The target was a DinB family protein from Bacteroidota.

Target sequence: MKEKILSANARYTAEVEALLNELASLGDERLNRKPADGGWSAIQTLHHLILVEENSIAYIYKKLSFNPQLEKIGLNAWLRSLLLRLSLRSPIKFKAPKSASNELIPERGTLEEISARWQKIRGEWEGFFEKMSPELYDKAAYKHPRAGRLSWLQMIDFFNSHFERHRRQARRAVL

Starting binder sequence: SEEVEKTLEAMQAEIDALEEAIKILEELIAENGDNSEELKKLKMILEEELFDVQFEKFLYESIYGPQ

Predicted starting complex, target first:
């Protein structure tokens, strides 16, 4: 199991490196150019991919730090009812929804900065999997908003699929 | 994306409710001293749920939000 996870993660890292090499000849001005439709530049698109991976590993570390003292299934309905009752008693001021991902993406950058940051997070994922204890191999710790809990291999597959979509977007942005 | 915006608004409302419930629990724990053990367990459960919803909202917006 560990060997399959490490192999899948290394294959994804190689695809990241191949894209960075592909873009290296284009120059940072072209990589920061926004498409005519006002969408993301290639640099913004790559920053987005990095941020998803960084937030994902931070989520995993924090999730694994929780002590599983209570099984939550039977309590979820009771808790939701209690939360509603408590919220209705409080004069809470609800905040307007706010887009977090666009606010976190730098407007401009360089491929050198992107390469260093992506290599760092790819190394952090490799180190995490290398140090991962055997009791975690069967754990579905990663929570996807539509797919639910993912195995480690399924999470890496999600990263790869998400990368492929944005690789196409980055390639379009530099045409 | 009217559907995406409505989903993000619902996730934010859940976050806001969890944050307020945790705040109320903190006040109740401070008031009840030695009798707060069940309240502390509930707070831990809510903190885990809040953390999950915050990450889900981030990831949902990252996948389906404006690009």
């Amino acid at each position: 199991m560990k060997e399959k996870i490490l192999s899948a993660n290394a294959r994804y890292t190689a695809e990241v490196e191949a894209l960075l090499n592909e873009l290296a000849s284009l120059g940072d001005e072209r990589l920061n150019r926004k498409p005519a439709d006002g969408g993301w530049s290639a640099i913004q698109t790559l920053h987005h991919l990095i941020l998803v991976e960084e937030n994902s590993i931070a989520y995993i570390y924090k999730k694994l730090s929780f002590n599983p003292q209570l099984e939550k299934i039977g309590l979820n309905a009771w808790l939701r009812s209690l939360l509603l009752r408590l919220s209705l008693r409080s004069p809470i001021k609800f905040k307007a929804p706010k887009s977090a991902s666009n606010e976190l993406i730098p407007e401009r950058g360089t491929l050198e900065e992107i390469s260093a940051r992506w290599q760092k997070i790819r190394g952090e994922w490799e180190g995490f999997f290398e140090k991962m204890s055997p009791e975690l191999y069967d754990k579905a710790a990663y929570k996807h908003p539509r797919a639910g809990r993912l195995s480690w291999l399924q999470m890496i597959d999600f990263f790869n699929s998400h990368f492929e979509r944005h690789r196409r977007q980055a390639r379009r942005a530099v045409l | 994306s009217e559907e995406v915006e409505k989903t993000l608004e619902a996730m934010q409302a859940e976050i806001d409710a969890l944050e307020e419930a945790i705040k109320i629990l903190e006040e109740l724990i401070a008031e009840n001293g030695d009798n707060s053990e069940e309240l502390k367990k509930l707070k831990m459960i809510l903190e885990e749920e809040l953390f999950d919803v915050q990450f889900e909202k981030f990831l949902y917006e990252s996948i389906y939000g404006p690009q």

All structures and changes in binding described here were predicted computationally rather than measured.

## Design 1

The starting binder, the initial reference, received three second-helix mutations: phenylalanine 51 to alanine, phenylalanine 55 to isoleucine and glutamate 56 to tyrosine. Both rings had rested against target Tyr59, and Glu56 had formed a salt bridge with target Lys143. A large loss in binding was predicted, and no reliable pose emerged. Removing aromatic surface and a charge pair together may have undermined the interface.

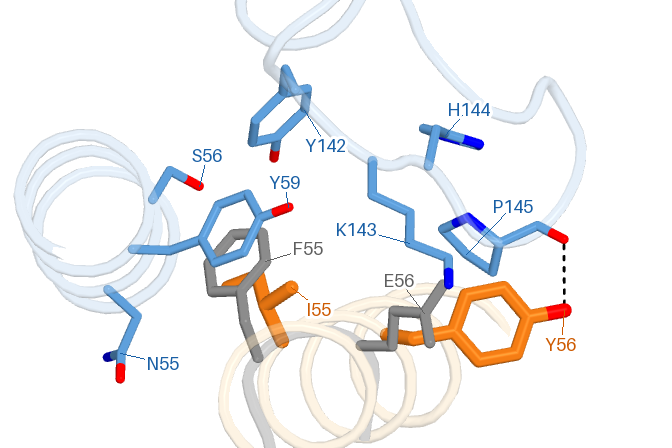
Binder mutations phenylalanine 55 to isoleucine and glutamate 56 to tyrosine (old side chains gray, new orange), with target residues including Tyr59 and Lys143 (blue). Dashes in these pictures mark polar contacts in a single prediction; a bond that most other predictions lack is treated as absent in the text.

## Design 2

Glutamine 54 to glutamate, at a position without stable contacts, accompanied isoleucine 63 to leucine. Ile63 had touched target His144 and Phe158, its backbone hydrogen-bonding to Arg165. Predicted binding was essentially unchanged. Leu63 gained target His162 but lost the hydrogen bond, possibly an even exchange.

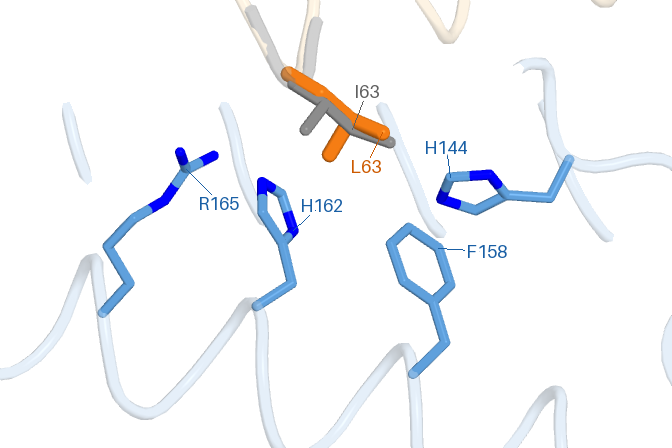
Isoleucine 63 to leucine, with target His144, Phe158, His162 and Arg165.

## Design 3

Isoleucine 63 to leucine was next paired with isoleucine 45 to glutamate; Ile45 had only grazed target Leu75 and Leu79. The design was expected to bind like the reference. Leu63 again reached target His162, while Glu45 remained peripheral, near target Asn76.

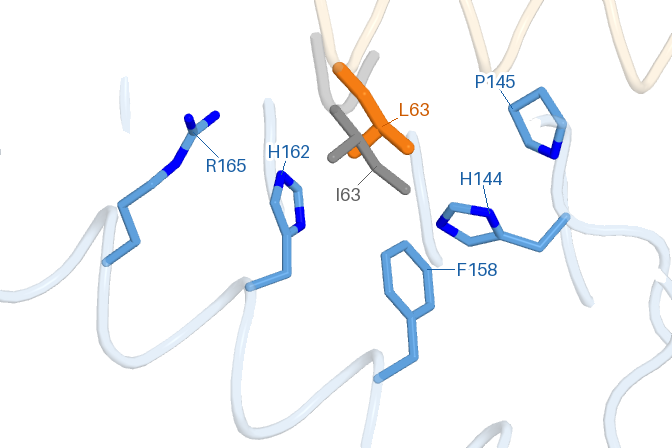
Isoleucine 63 to leucine, with target His144, Pro145, Phe158 and His162.

## Design 4

Methionine 44 to glutamate, where no steady contact existed, joined isoleucine 45 to glutamate. Neither gain nor loss was predicted. Glu45 lay against target Leu75 and Glu44 stayed free, suggesting that this edge tolerated charge.

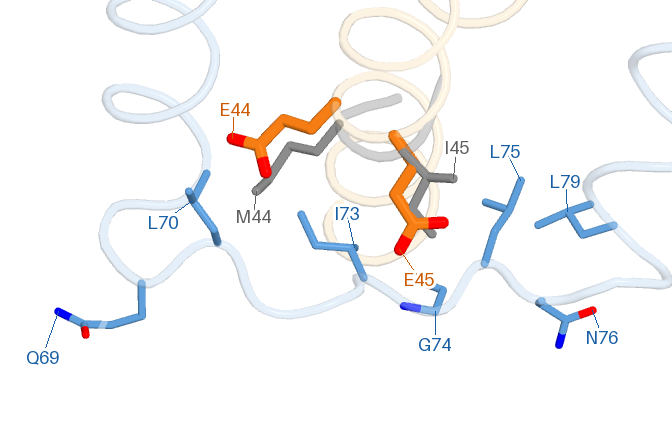
Methionine 44 and isoleucine 45 to glutamate, with target Gln69, Leu75 and Leu79.

## Design 5

The mutations were glutamate 9 to aspartate, leucine 46 to phenylalanine and leucine 59 to phenylalanine. Glu9 had brushed target Pro97, Leu46 had touched Leu79, and Leu59 had nestled among Tyr142, His144, Pro145 and Phe158. The design was predicted to bind far worse and had no dependable pose. Crowding around position 59 was a plausible but unisolated cause.

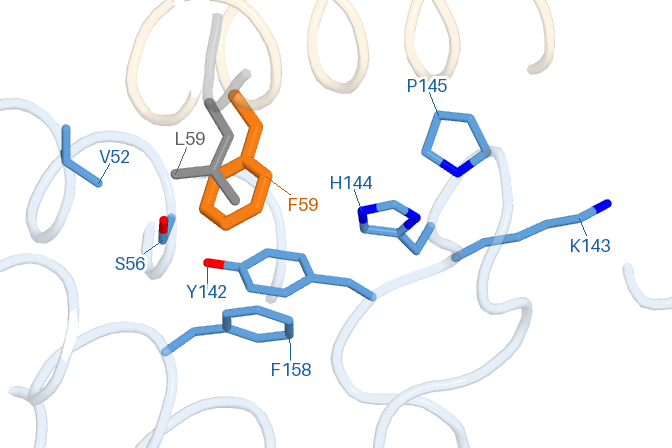
Leucine 59 to phenylalanine, with target Tyr142, His144, Pro145 and Phe158.

## Design 6

Alanine 21 to phenylalanine was combined with glutamate 48 to tyrosine. Ala21 had skimmed target Leu83 and Leu86, and Glu48 had contacted Phe66. Predicted affinity held steady. Phe21 packed against both leucines and Tyr48 hydrogen-bonded to target Lys63, but binder Asp52 lost its salt bridge to that lysine, perhaps cancelling the benefit.

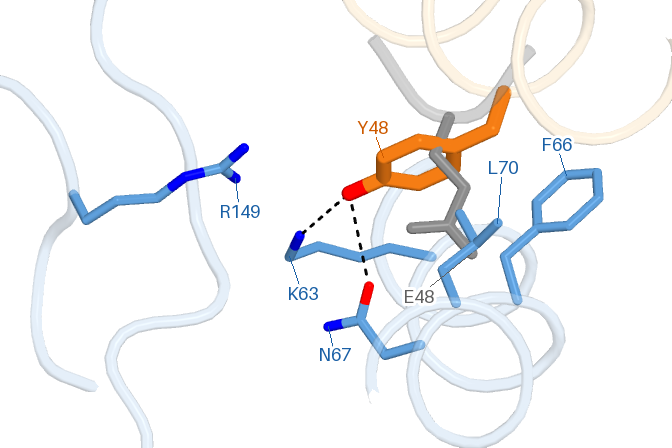
Glutamate 48 to tyrosine, with target Lys63, Phe66 and Leu70.

## Design 7

Isoleucine 45 to glutamate was paired with phenylalanine 51 to leucine, replacing a ring that had contacted target Tyr59, Lys62 and Phe66. This design was expected to be a much stronger binder and became the reference, carrying both mutations forward.

Leu51 kept those partners and added target Lys63, which binder Glu48 also packed against. Binder Met44 and Glu47 now reached target Phe66. The smaller side chain may have let the helix settle closer. Since Glu45 had appeared in two neutral designs, Leu51 was the likelier contributor, although it was not tested alone.

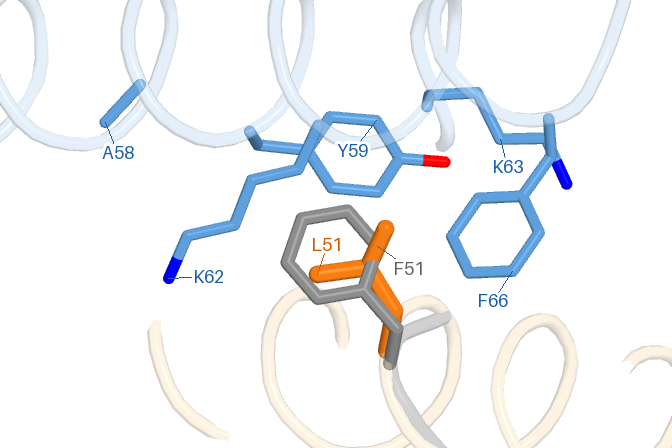
Phenylalanine 51 to leucine, with target Tyr59, Lys62, Lys63 and Phe66.

## Design 8

Glutamate 48 to phenylalanine and leucine 51 to tyrosine altered neighbors that both touched target Lys63 and Phe66, with Glu48 salt-bridged to the lysine. The predicted loss was large. That bridge disappeared, and Tyr51 hydrogen-bonded to the backbone of target Ala58 but left Lys63 and Phe66. Two rings may have fitted this patch poorly.

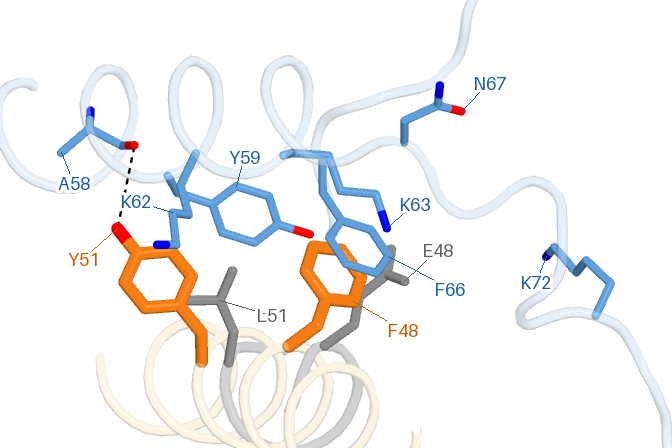
Glutamate 48 to phenylalanine and leucine 51 to tyrosine, with target Ala58, Lys63 and Phe66.

## Design 9

The mutations were alanine 13 to valine, glutamate 19 to alanine and glutamate 61 to glutamine. The old residues had, respectively, touched target Phe94, salt-bridged Lys95 and hydrogen-bonded Ser99. Modelled binding was comparable to the reference. Val13 retained its contact while both polar interactions vanished, suggesting that they contributed little.

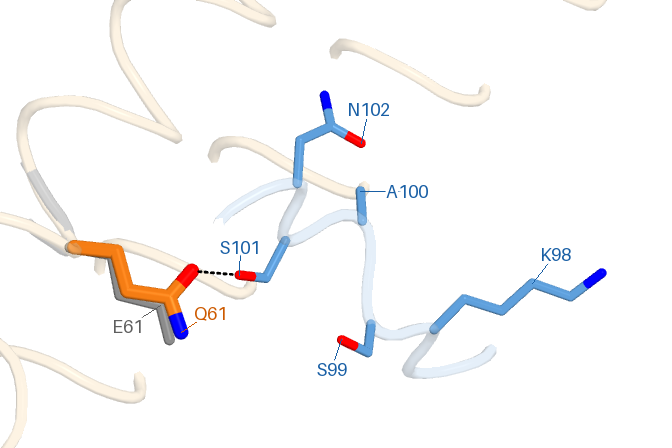
Glutamate 61 to glutamine, with target Ser99 and Ser101.

## Design 10

Glutamate 20 to aspartate, glutamate 56 to lysine and isoleucine 63 to arginine were introduced together. Glu20 had touched target Ser87 and Ile92, Glu56 had paired with Lys143, and Ile63 had met His144 and Phe158. A far weaker binder was expected, and its placement was uncertain. Lys56 may have repelled target Lys143, and Arg63 may have brought charge into a nonpolar contact near target Arg165.

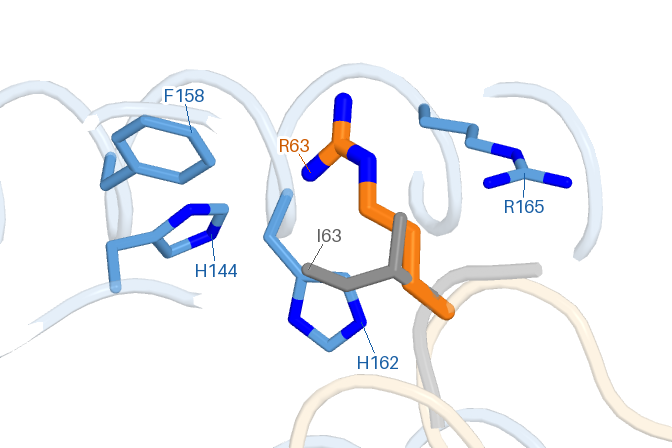
Isoleucine 63 to arginine, with target His144, Phe158 and Arg165.

## Design 11

Valine 53 to alanine and serine 62 to alanine accompanied isoleucine 63 to leucine. Val53 had lacked stable contacts, Ser62 had made a backbone hydrogen bond to target His48, and Ile63 another to Arg165. The design was predicted to bind better and became the reference, with all three mutations retained.

Both hydrogen bonds disappeared. Leu63 contacted target His144, Phe158 and His162, while Ala62 lightly touched His48 and Val52. Leu63 had brought no predicted gain in earlier combinations, so the helix-favoring alanines or the new background may have mattered.

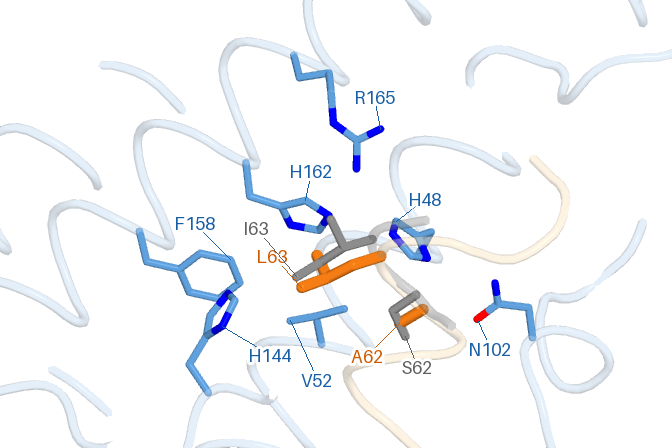
Serine 62 to alanine and isoleucine 63 to leucine, with target His48, Val52, Phe158 and His162.

## Design 12

Glutamate 38 to lysine, away from the interface, was combined with methionine 44 to glutamate; Met44 had rested on target Phe66. No appreciable change was predicted. Glu44 instead hydrogen-bonded to target Gln69, perhaps compensating for the lost packing.

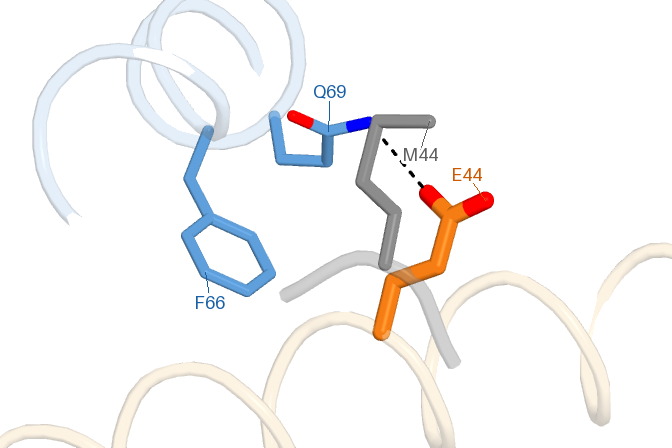
Methionine 44 to glutamate, with target Phe66 and Gln69.

## Design 13

The mutations were leucine 42 to valine, glutamate 61 to threonine and leucine 63 to tryptophan. Leu42 had contacted target Trp78 and Leu79, Glu61 had grazed Ser101 and Asn102, and Leu63 had occupied the site beside Phe158. Binding was predicted to be worse. The pose shifted, Val42 lost contact, and Trp63 traded target His144 and His162 for Leu84, Ser87 and Leu88, suggesting that it was too bulky for the original site.

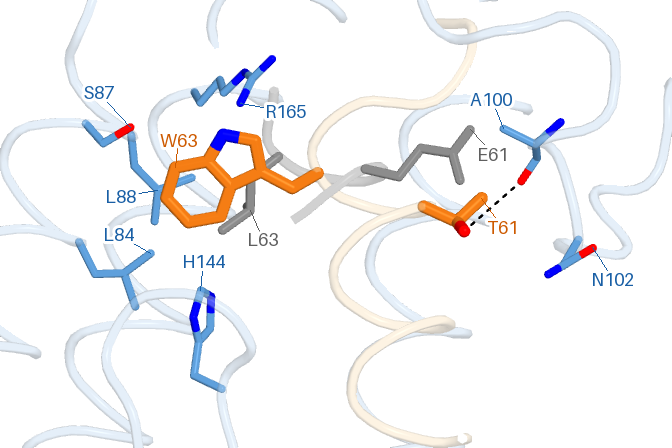
Leucine 63 to tryptophan and glutamate 61 to threonine, with target Leu84, Ser87, Leu88 and Asn102.

## Design 14

Glutamate 38 to lysine and methionine 44 to glutamate recurred with leucine 42 to alanine, shortening the side chain beside target Trp78 and Leu79. Expected binding stayed level. Ala42 still touched target Trp78 and Glu44 only brushed Phe66, so large hydrophobic residues seemed dispensable here.

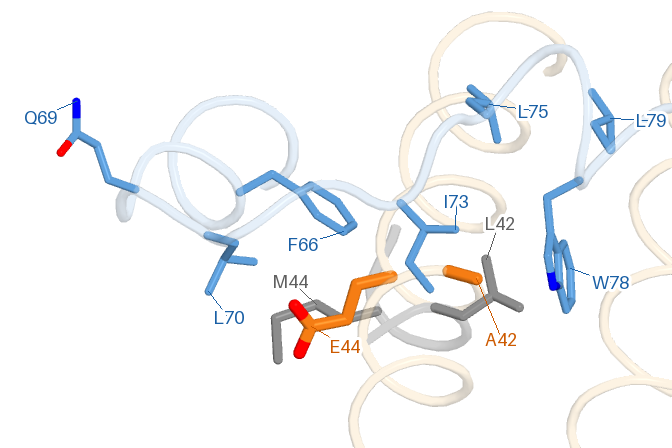
Leucine 42 to alanine and methionine 44 to glutamate, with target Phe66, Trp78 and Leu79.

## Design 15

Aspartate 16 to threonine joined phenylalanine 58 to tyrosine. Asp16 had touched target Phe94, and Phe58 had touched Val52 and Asn55. The prediction resembled that for the reference. Tyr58 hydrogen-bonded to target Asn55 and the Leu51 backbone but left Val52, while Thr16 lost contact. The polar gains may merely have offset lost packing.

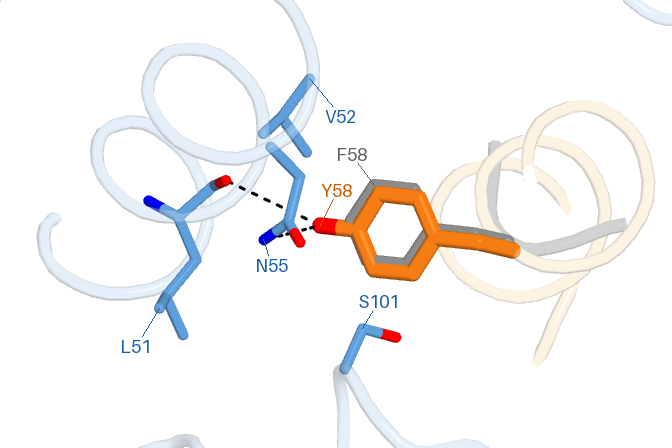
Phenylalanine 58 to tyrosine, with target Leu51, Val52 and Asn55.

## Design 16

Glutamate 9 to glutamine, glutamate 37 to lysine and glutamine 54 to glutamate changed positions without persistent target contacts. Predicted binding was much the same, probably because the replacements also stayed clear of the target.

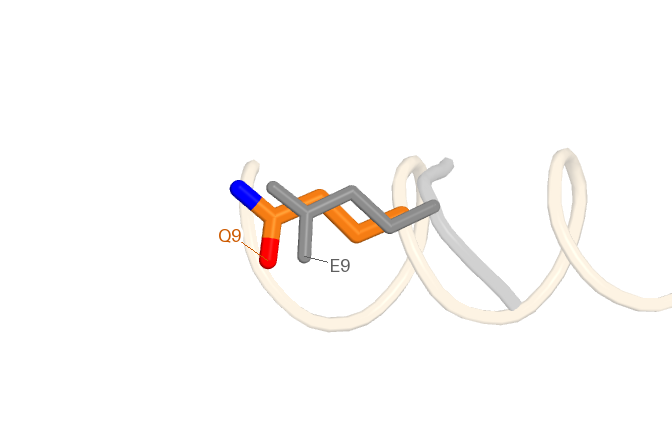
Glutamate 9 to glutamine, with no target residue close enough to be drawn.

## Design 17

Glutamate 49 to methionine was paired with leucine 63 to phenylalanine. Glu49 had skimmed target Asn76, and Leu63 had contacted His144, Phe158 and His162. A large loss was predicted. Met49 packed against target Asn76, Leu79 and Arg80, whereas Phe63 lost His144. A ring may again have fitted poorly at position 63, although removing the acid near target Arg80 could also have contributed.

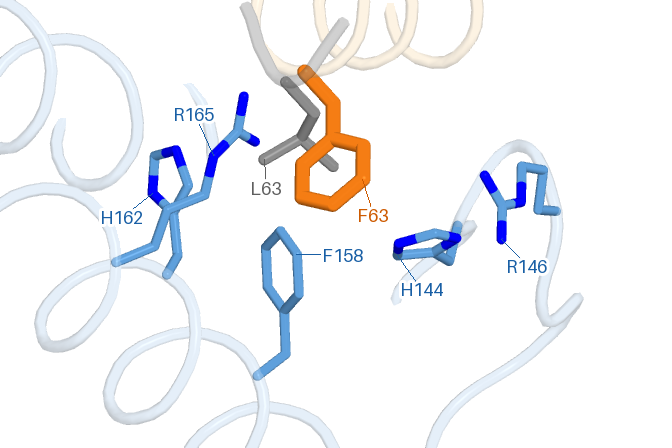
Leucine 63 to phenylalanine, with target His144, Phe158 and His162.

## Design 18

Leucine 51 to phenylalanine accompanied phenylalanine 55 to leucine. Both old residues had touched target Tyr59, with Phe55 also meeting Asn55, Ser56 and Tyr142. The design was expected to be a much weaker binder. Phe51 lost target Tyr59 and Lys63, Leu55 lost target Asn55 and Ser56, and binder Asp52 no longer hydrogen-bonded to Tyr59. The surface apparently suited the previous arrangement of leucine and ring.

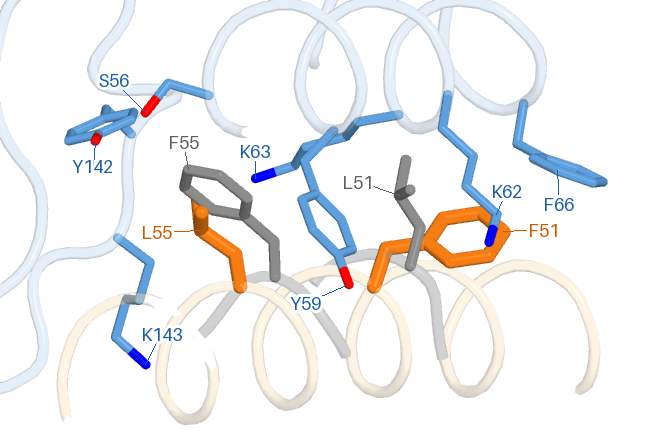
Leucine 51 to phenylalanine and phenylalanine 55 to leucine, with target Ser56, Tyr59, Lys63 and Tyr142.

## Overall result

Design 11 was the best, with a confidently modelled interface and a large predicted gain over the start. It carried Glu45, Leu51, Ala53, Ala62 and Leu63.

Final binder sequence: SEEVEKTLEAMQAEIDALEEAIKILEELIAENGDNSEELKKLKMELEEELLDAQFEKFLYEALYGPQ

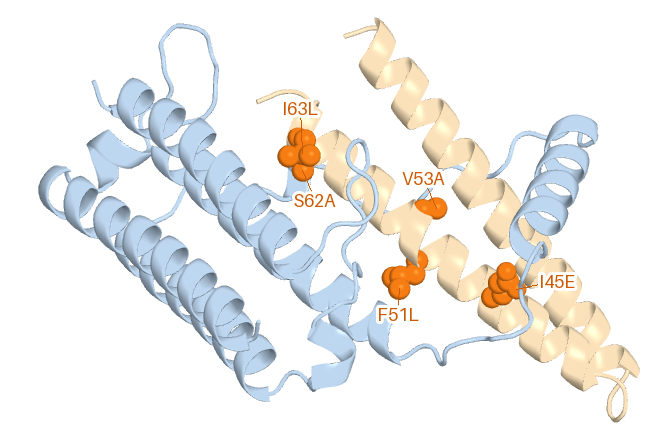
The final complex, with the target pale blue, the binder pale orange and side chains differing from the start as orange spheres.

The predictions favored an interface carried by the binder's second helix: leucine at 51 against target Tyr59, Lys62, Lys63 and Phe66, aromatic residues at 55 and 58 beside target Asn55, and leucine at 59 and leucine or isoleucine at 63 around target His144 and Phe158. Acidic residues at 48, 52 and 56 complemented target Lys63, Arg149 and Lys143, although tyrosine was tolerated at 48. Positions 42, 44 and 45 and several first-helix sites were permissive.

Because mutations came in groups, the cautions remained inferences. The predictions disfavored rings at 51, 59 or 63, arginine at 63, a smaller residue at 55, and loss of the acid at 56.